# Side-chain chemistry at a nanobody interface with a Caldithrix response regulator

A surface that mixes exposed backbone, hydrophobic side chains and charged groups poses a difficult chemical problem: a binder must cover the nonpolar parts without stranding polar atoms away from water. The site considered here, on a response regulator from Caldithrix sp. (possibly a single domain of it), is such a surface, and the binder is a 120-residue nanobody.

Target sequence: MSTHKVLIVEDDDAFLPLIKLALRDFDFDIDVANGGNSALGKISENEYELVISDYRLPEVHGLDILKAAKQRNQECKAVLITAANADMLNTELENINLLGFIQKPLSPMELRRLVSIAF

Starting nanobody: EVQLVESGGGLVQAGGSLRLSCAASGFTFSINNLYWYRQAPGKEREWVAAIDSDDFIMYADSVKGRFTISRDNSKNTVYLQMNSLKPEDTAVYYCNVGLLVPRLFYQNYWGQGTQVTVSS

In silico complex, binder last:
Amino acid sequence: MSTHKVLIVEDDDAFLPLIKLALRDFDFDIDVANGGNSALGKISENEYELVISDYRLPEVHGLDILKAAKQRNQECKAVLITAANADMLNTELENINLLGFIQKPLSPMELRRLVSIAF
Amino acid sequence: EVQLVESGGGLVQAGGSLRLSCAASGFTFSINNLYWYRQAPGKEREWVAAIDSDDFIMYADSVKGRFTISRDNSKNTVYLQMNSLKPEDTAVYYCNVGLLVPRLFYQNYWGQGTQVTVSS
Repeated sequence: MSTHKVLIVEDDDAFLPLIKLALRDFDFDIDVANGGNSALGKISENEYELVISDYRLPEVHGLDILKAAKQRNQECKAVLITAANADMLNTELENINLLGFIQKPLSPMELRRLVSIAF
Repeated sequence: EVQLVESGGGLVQAGGSLRLSCAASGFTFSINNLYWYRQAPGKEREWVAAIDSDDFIMYADSVKGRFTISRDNSKNTVYLQMNSLKPEDTAVYYCNVGLLVPRLFYQNYWGQGTQVTVSS
């Protein structure tokens, strides 16, 4: 039995119910981290196939979390969630398997669409 | 050039109904997902309903069973039928599309909104 392990990283719980709604039909084992340090702790103990993270977190940048997850699992894929417009994406993304950026406020259907491409 | 124009808002008594419309232009309507959001005074904008290009539909739990989203590709229009309205449904309702721009970014585009006020 192949269950895909997923990490959700967000700092304010505002979008967690919407993310779970988007993922409800997938065979996922979901861990939740409420901040960057908590996320890094979970990554040190687990391999994840998908990370869904805020782009900016108070403790750790979302990209650093994704790089850590990919170092643990080379095939780990990512979705980044941001309040920013696209013109703020002047960031090197070479070392992550990005499915996409979703601009806040989150639509469960857009997240579901991105995840379905890979799973 | 993306334009979304909502209409159909107004004042209604609790238990009543309203139908919102959103006329869209400046993008290929038939292949994109369409959304309704709302924003109550002092609250953040929240997702209400979605419909994809194949008529797959999702609703927020707070409106499921009371609201119905639909689309008419021939008129480039998305609708929200709102029944059994409650005072907590009072908000500005926004039509939304997320369009892919470079770097795998799904960026939101919004109408100006239409006010719905539900009195008790």

Residues are numbered sequentially along each chain, without an antibody numbering scheme. All structures and outcomes are model predictions, and none has been measured experimentally.

In the starting complex, the binder's CDR3 pairs with the target strand spanning F101 to Q103, while CDR1, CDR2 and the framework meet the region around target M109 and E110. Each trial makes substitutions in the parent sequence, the best nanobody so far, and is judged against it.

## Trial 1: F56→Y, R103→L and L104→Y

In CDR2, F56 rests on target M109 and R112. In CDR3, R103 touches target L89 and hydrogen-bonds to its backbone, while L104 pairs backbone to backbone with target F101. As a result of the three substitutions, predicted affinity is lost, and they are discarded. No reliable complex emerges. Leucine cannot supply the arginine's side-chain hydrogen bond, but the cost cannot be assigned to one change.

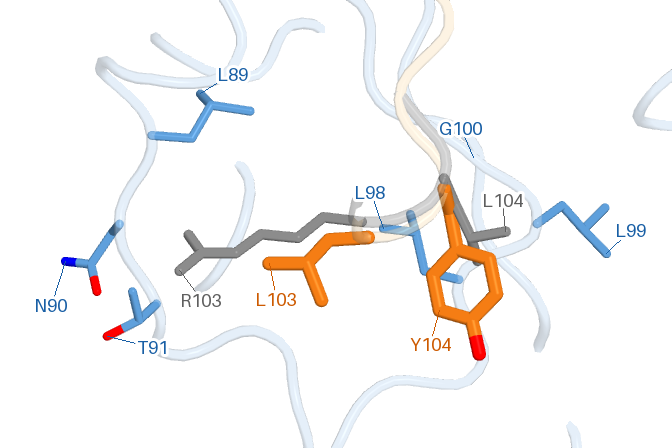
R103→L and L104→Y near target L89, L98 and G100, with old side chains gray, new ones orange and target residues blue. Each close-up shows one of several predicted models, with close polar atoms joined by dashes; only those that persist from model to model count as bonds in the text.

## Trial 2: F105→Y

F105 of CDR3 sits in a pocket formed by target T82, N85, A86, L89, F101 and Q103. Variant F105→Y behaves in the model as a severely compromised binder and is dropped. Its position on the target is uncertain. The only addition is a hydroxyl, which suggests that the pocket accommodates extra length or polarity poorly.

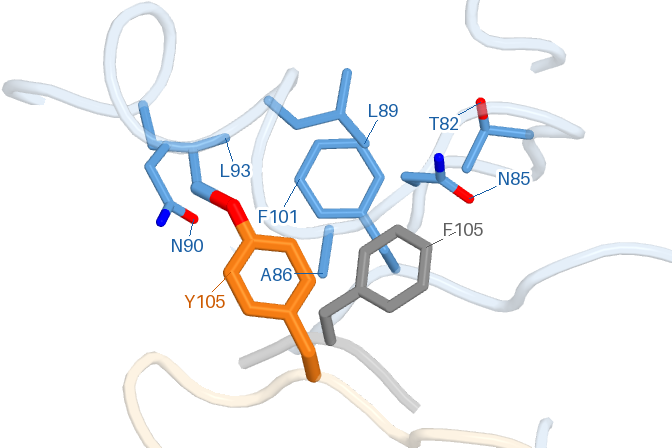
F105→Y among target T82, N85, A86, L89 and F101.

## Trial 3: I51→L, F56→Q and Y106→N

In CDR2, I51 grazes target M109 and F56 covers target M109 and R112. Y106 of CDR3 pairs with the backbone of target F101 and Q103 and lays its ring on target E110 and L114. Predicted affinity following these substitutions turns out much lower, and the parent sequence stands. No dependable structure results. Exchanging two aromatic rings for amides probably sacrifices packing, though the individual effects are unresolved.

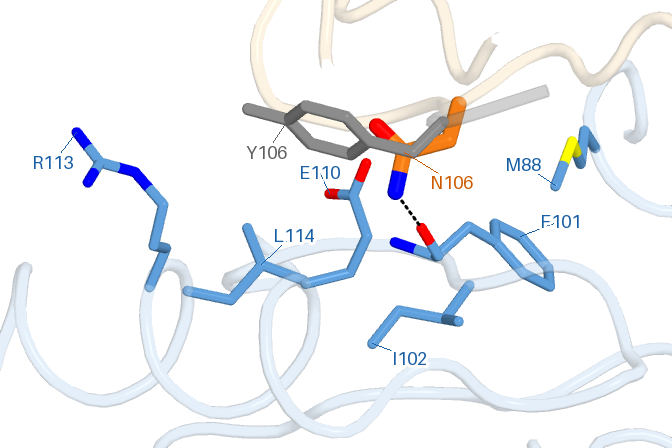
Y106→N beside target F101, I102, E110 and L114.

## Trial 4: F56→Y

Consider F56→Y alone, at the CDR2 contact with target M109 and R112. It tends to leave predicted binding where it is and is not adopted. Tyrosine keeps both contacts, so there appears to be room for its hydroxyl. The loss in trial 1 therefore probably involves the CDR3 substitutions.

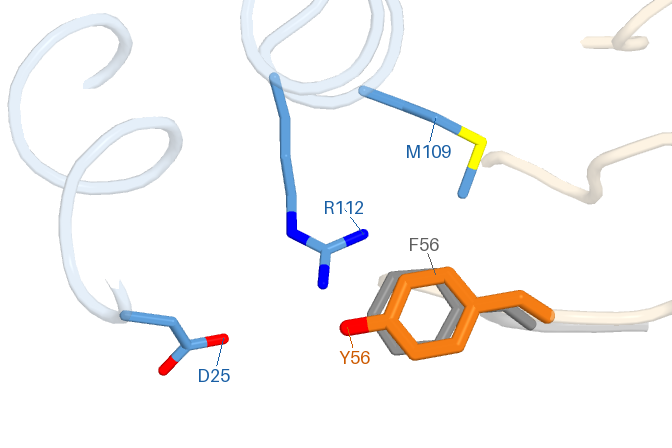
F56→Y near target D25, M109 and R112.

## Trial 5: P102→R, L104→I and Y106→F

Within CDR3, P102 has no stable partner, L104 and Y106 pair with the target strand, and the Y106 ring lies on target E110 and L114. It would seem that these substitutions leave predicted affinity higher, and all three enter the parent sequence.

R102 forms a salt bridge with target E94, hydrogen-bonds to the backbone of target A86 and touches target L89. With strand pairing preserved, I104 packs against target L89 and F101, and F106 additionally reaches target I102. Binder R103 gives up its hydrogen bond to target L89. Charge pairing and fuller nonpolar packing could both contribute, but no substitution can be credited alone.

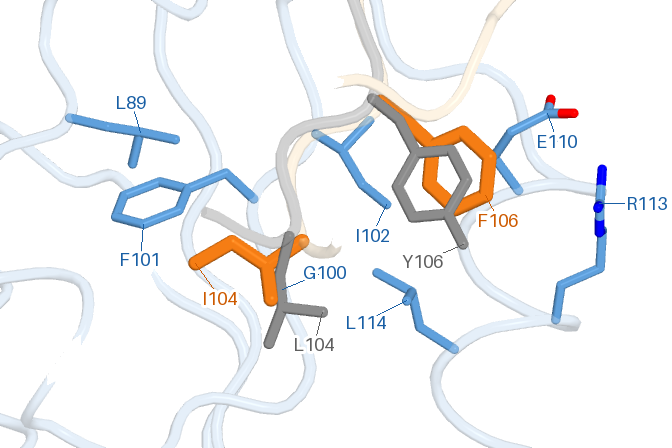
Y106→F and L104→I beside target L89, F101, I102 and L114.

## Trial 6: Q107→K

Q107 of CDR3 touches target N85 and hydrogen-bonds to the backbone of target A86. In the Q107→K variant, predicted recognition of the target is far poorer, so glutamine stays. Lysine only brushes target Q103, and binder R102 and I104 both lose their packing on target L89. The neutral amide seems to secure this part of the loop in a way that a longer, charged side chain cannot.

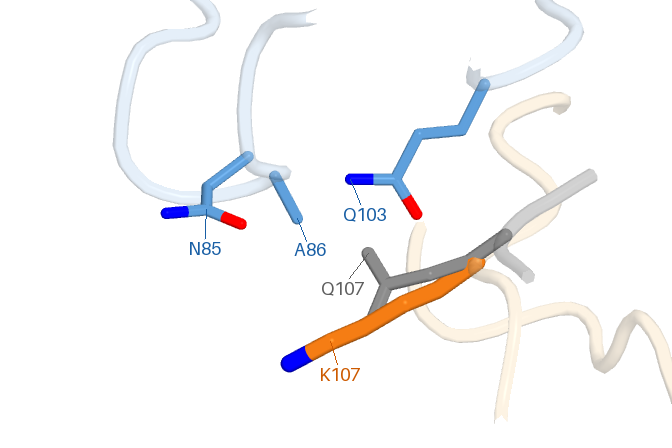
Q107→K near target N85, A86 and Q103.

## Trial 7: D52→N

D52 of CDR2 lies against target M109. As a result of D52→N, computed affinity is lost, and aspartate is retained. Asparagine keeps the contact, although binder Y35 loses a hydrogen bond to the target M109 backbone and CDR3 packing on target L89 loosens. The local contacts do not explain why removing the charge matters.

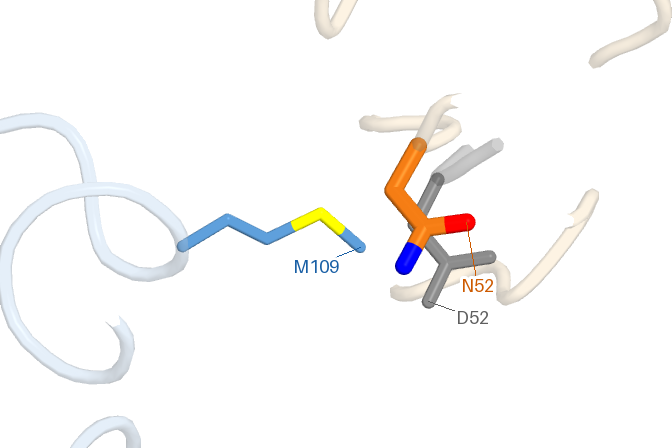
D52→N next to target M109.

## Trial 8: M58→L

M58 of CDR2 packs against target L21 and M109. Variant M58→L behaves in the model as an improved binder and becomes the parent sequence. Leucine touches the same residues, so no new partner accounts for the gain. Its branched, less flexible side chain may fit this hydrophobic patch at a smaller entropic cost.

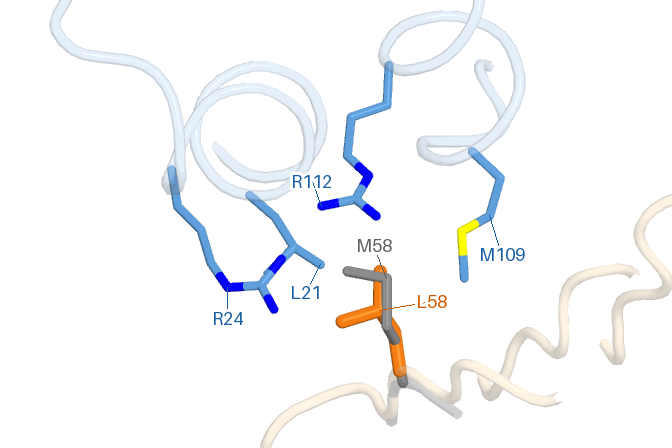
M58→L among target L21, R24, M109 and R112.

## Trial 9: D52→E

Here D52, the CDR2 neighbor of target M109, is lengthened by a methylene group. Predicted affinity following D52→E turns out lower, and the substitution is rejected. Glutamate keeps the contact and even adds a salt bridge to target R112, a reminder that an exposed ion pair need not be a net gain. Together with trial 7, this suggests that both the length and the charge of aspartate matter.

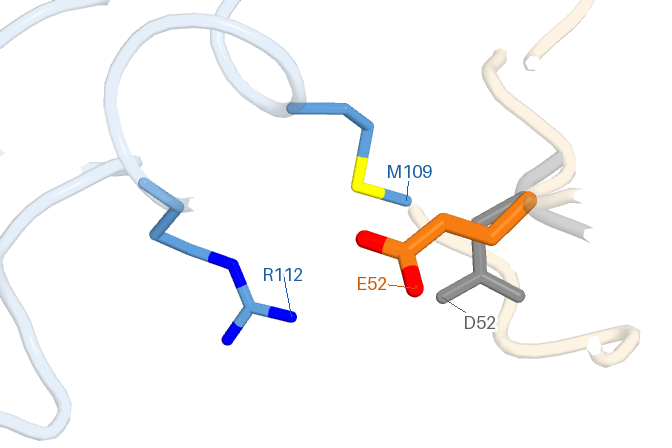
D52→E near target M109 and R112.

## Trial 10: I104→Y, F105→W and F106→I

In CDR3, I104 packs on target L89 and F101, F105 occupies the adjacent pocket, and F106 covers target I102, E110 and L114. Consider their joint replacement, which tends to worsen predicted binding greatly and is not kept.

Strand pairing survives and I106 retains its partners. However, Y104 packs on target L98 instead, and W105 gains target A84 while losing target M88 and Q103. Backbone pairing evidently does not suffice; the larger rings may fit badly, though no substitution is isolated.

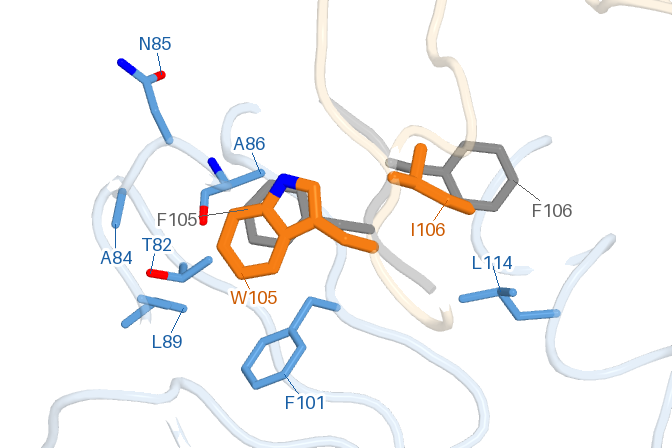
F105→W and F106→I with target T82, A84, L89, F101 and L114.

## Trial 11: F106→G

F106 pairs with the target strand while its ring covers target I102, E110 and L114. It would seem that F106→G leaves predicted affinity far lower, so phenylalanine remains. The model finds no convincing binding mode. Glycine can still form backbone hydrogen bonds, so the likely causes are lost packing and a more flexible CDR3.

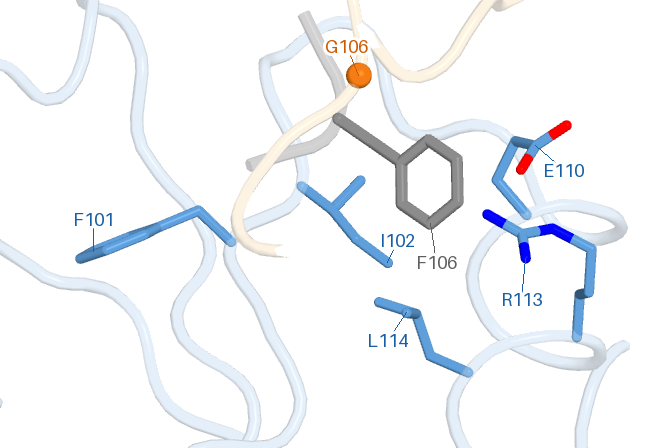
F106→G beside target F101, I102, E110, R113 and L114.

## Trial 12: G98→A

G98, at the base of CDR3, makes only marginal contact with target E110. In the G98→A variant, predicted recognition is better, and alanine joins the parent sequence. The methyl group packs against target E110, which also gains contact with binder N33 and a backbone hydrogen bond with binder Y35. Alanine plausibly fills a small gap and stiffens the base of the loop.

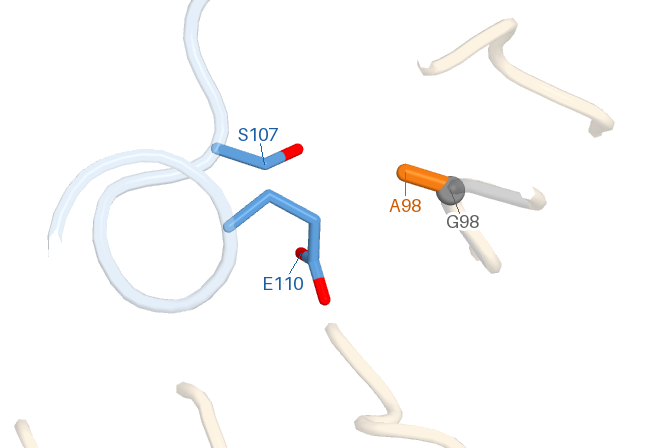
G98→A near target S107 and E110.

## Trial 13: T28→I

T28 of CDR1 has no persistent contact with the target. As a result of T28→I, predicted affinity is neither gained nor lost, and the parent sequence is unchanged. Isoleucine likewise finds no partner, as expected for a position away from the interface.

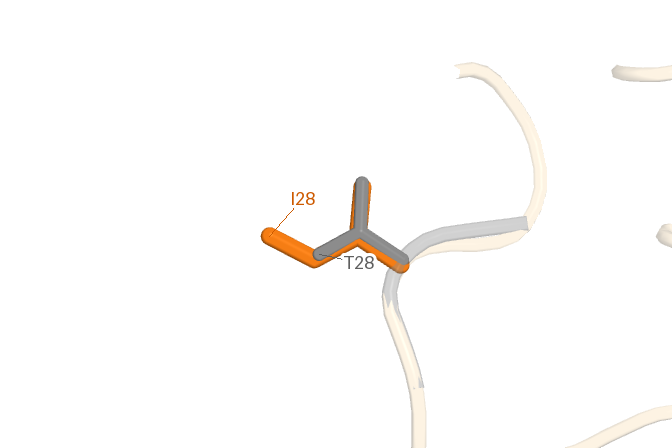
T28→I, with no target residue close enough to be drawn.

## Trial 14: T28→I, Y35→K and D55→G

T28 of CDR1 and D55 of CDR2 lack steady target contacts. Y35 of CDR1 packs on target S107, M109 and E110 and hydrogen-bonds to the latter two. The triple variant behaves in the model as an improved binder, and all three substitutions are carried forward.

K35 keeps the packing on target S107 and E110 and forms a salt bridge with target E110, while I28 and G55 remain out of contact. In the framework, Y37 rearranges its hydrogen bonds and W47 reaches target S107. Since T28→I is neutral alone, the salt bridge is an attractive explanation, but an effect of D55→G on loop shape or charge cannot be excluded.

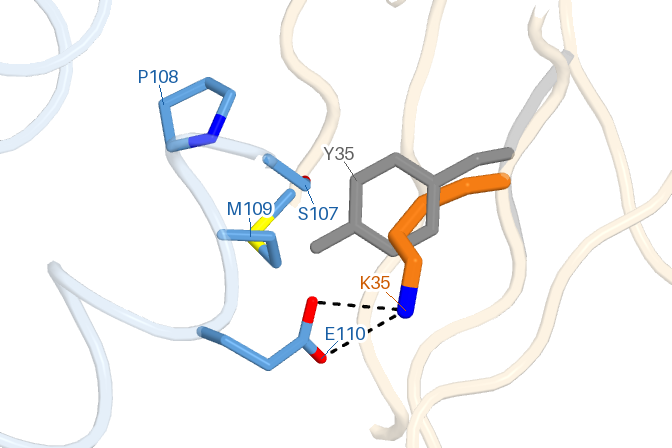
Y35→K beside target S107, P108, M109 and E110.

## Trial 15: F105→Y

This substitution recurs in the current parent sequence, where the pocket around F105 also includes target M88. Predicted affinity following F105→Y turns out lower, and phenylalanine is kept. This time the complex is defined: the hydroxyl hydrogen-bonds to the backbone of target A84, but the ring loses target M88, and binder R102 and I104 lose their packing on target L89. The new bond apparently fails to repay the disturbed packing.

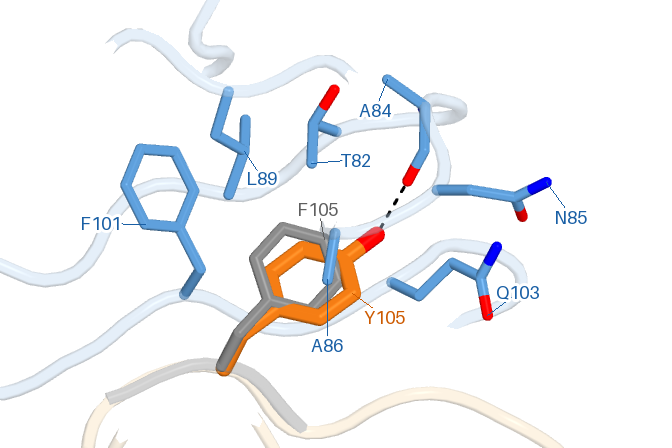
F105→Y among target T82, A84, A86, L89 and F101.

## Trial 16: I57→M, R102→E and F105→M

I57 of CDR2 skims target M109, R102 pairs with target E94 and touches target L89, and F105 fills its pocket. Consider these substitutions together, which tend to weaken predicted binding severely and are set aside. The variant cannot be placed reliably on the target. Glutamate would bring a like charge toward target E94, and methionine lacks the flat ring; either could contribute.

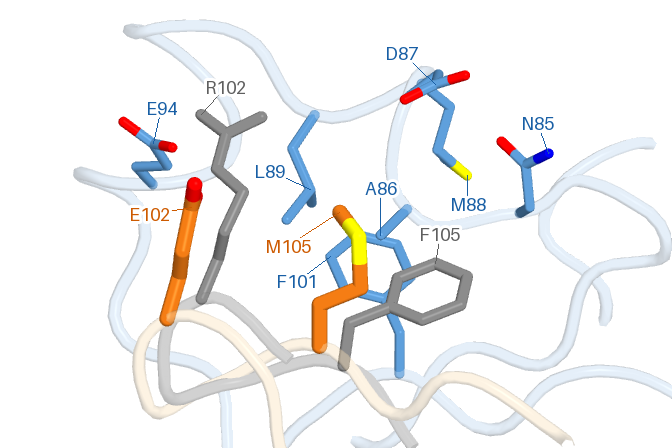
F105→M and R102→E near target M88, L89, E94 and F101, with the variant laid onto the parent sequence's pose.

## Trial 17: Y59→F, F105→L and N108→H

Y59 of CDR2 lightly touches target L21. In CDR3, F105 holds the pocket and N108 hydrogen-bonds to target Q103 and K104. It would seem that the combination leaves predicted affinity much lower, and it is discarded.

F59 remains peripheral. L105 gains target I102 but loses target T82 and M88, while H108 trades the bond to target K104 for one to target P105. An underfilled pocket is a plausible cause, although the histidine may share responsibility.

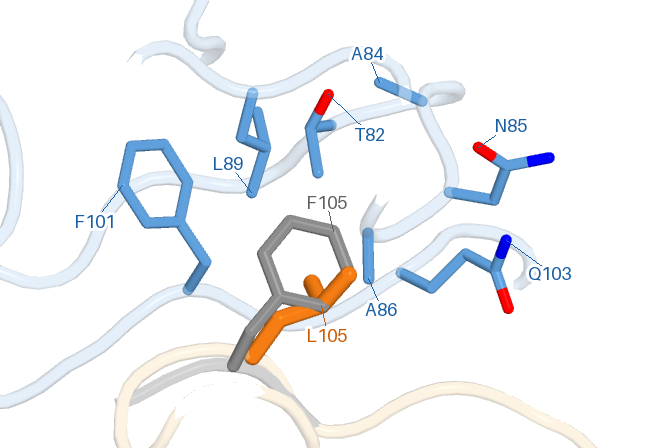
F105→L among target T82, A86, L89, F101 and Q103.

## Trial 18: F56→W, I57→Y and F105→V

In CDR2, F56 lies on target M109 and R112 and I57 grazes target M109, while F105 of CDR3 occupies the pocket. In this variant, predicted recognition is far poorer, and the parent sequence stands. No trustworthy complex is obtained. Valine is probably too small for the pocket, but the enlarged CDR2 side chains may also interfere.

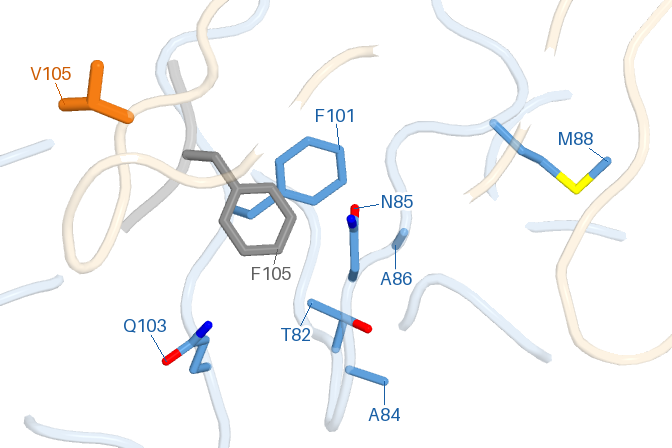
F105→V with target T82, A86, M88, F101 and Q103.

## Trial 19: S53→L

S53 of CDR2 makes no lasting contact with the target. As a result of S53→L, computed affinity is neither gained nor lost, and serine is retained. Leucine also finds no steady partner, so its added hydrophobic surface seems to go unused.

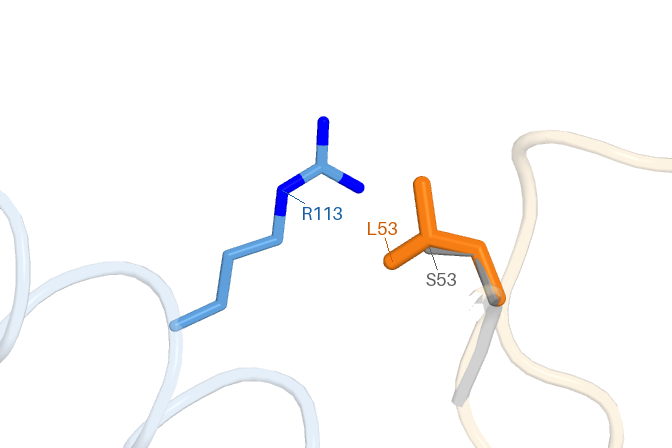
S53→L near target R113.

## What the target wants from a binder

The best design is the variant from trial 14, which carries T28→I, Y35→K, D55→G, M58→L, G98→A, P102→R, L104→I and Y106→F. It is predicted to bind far better than the starting nanobody, through a confidently modelled interface.

Final nanobody: EVQLVESGGGLVQAGGSLRLSCAASGFIFSINNLKWYRQAPGKEREWVAAIDSDGFILYADSVKGRFTISRDNSKNTVYLQMNSLKPEDTAVYYCNVALLVRRIFFQNYWGQGTQVTVSS

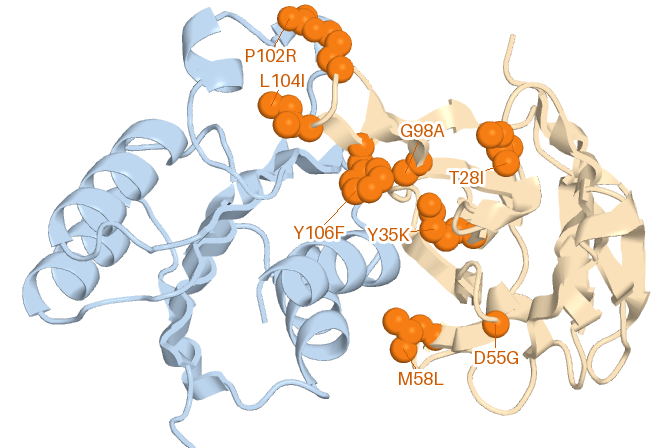
The final complex, with the target pale blue, the binder pale orange and side chains that differ from the start shown as orange spheres.

The predictions favor a CDR3 that pairs with the target strand at F101 and Q103 and packs nonpolar side chains around it. Binder position 105 prefers phenylalanine: tyrosine fares worse in both backgrounds, and every other replacement, always made alongside other substitutions, accompanies a large loss. I104 covers target L89 and F101, while F106 covers target I102 and L114. Binder Q107 and N108 supply amides that hydrogen-bond to the target backbone.

Around target L21, M109 and E110, the models favor leucine at binder position 58, alanine at 98 and aspartate at 52, with either phenylalanine or tyrosine at 56. Framework Y37 and W47 support this side throughout. Binder K35 and R102 offer positive charges to target E110 and E94, although each enters with other substitutions and its separate value is unknown.

The predictions argue against resizing the ring at binder position 105, removing the side chain at 106, placing lysine at 107 or altering D52. They give no reason to add hydrophobic bulk at positions such as 28 and 53, and they warn against assuming that an extra hydrogen bond or salt bridge improves on a side chain that already fits.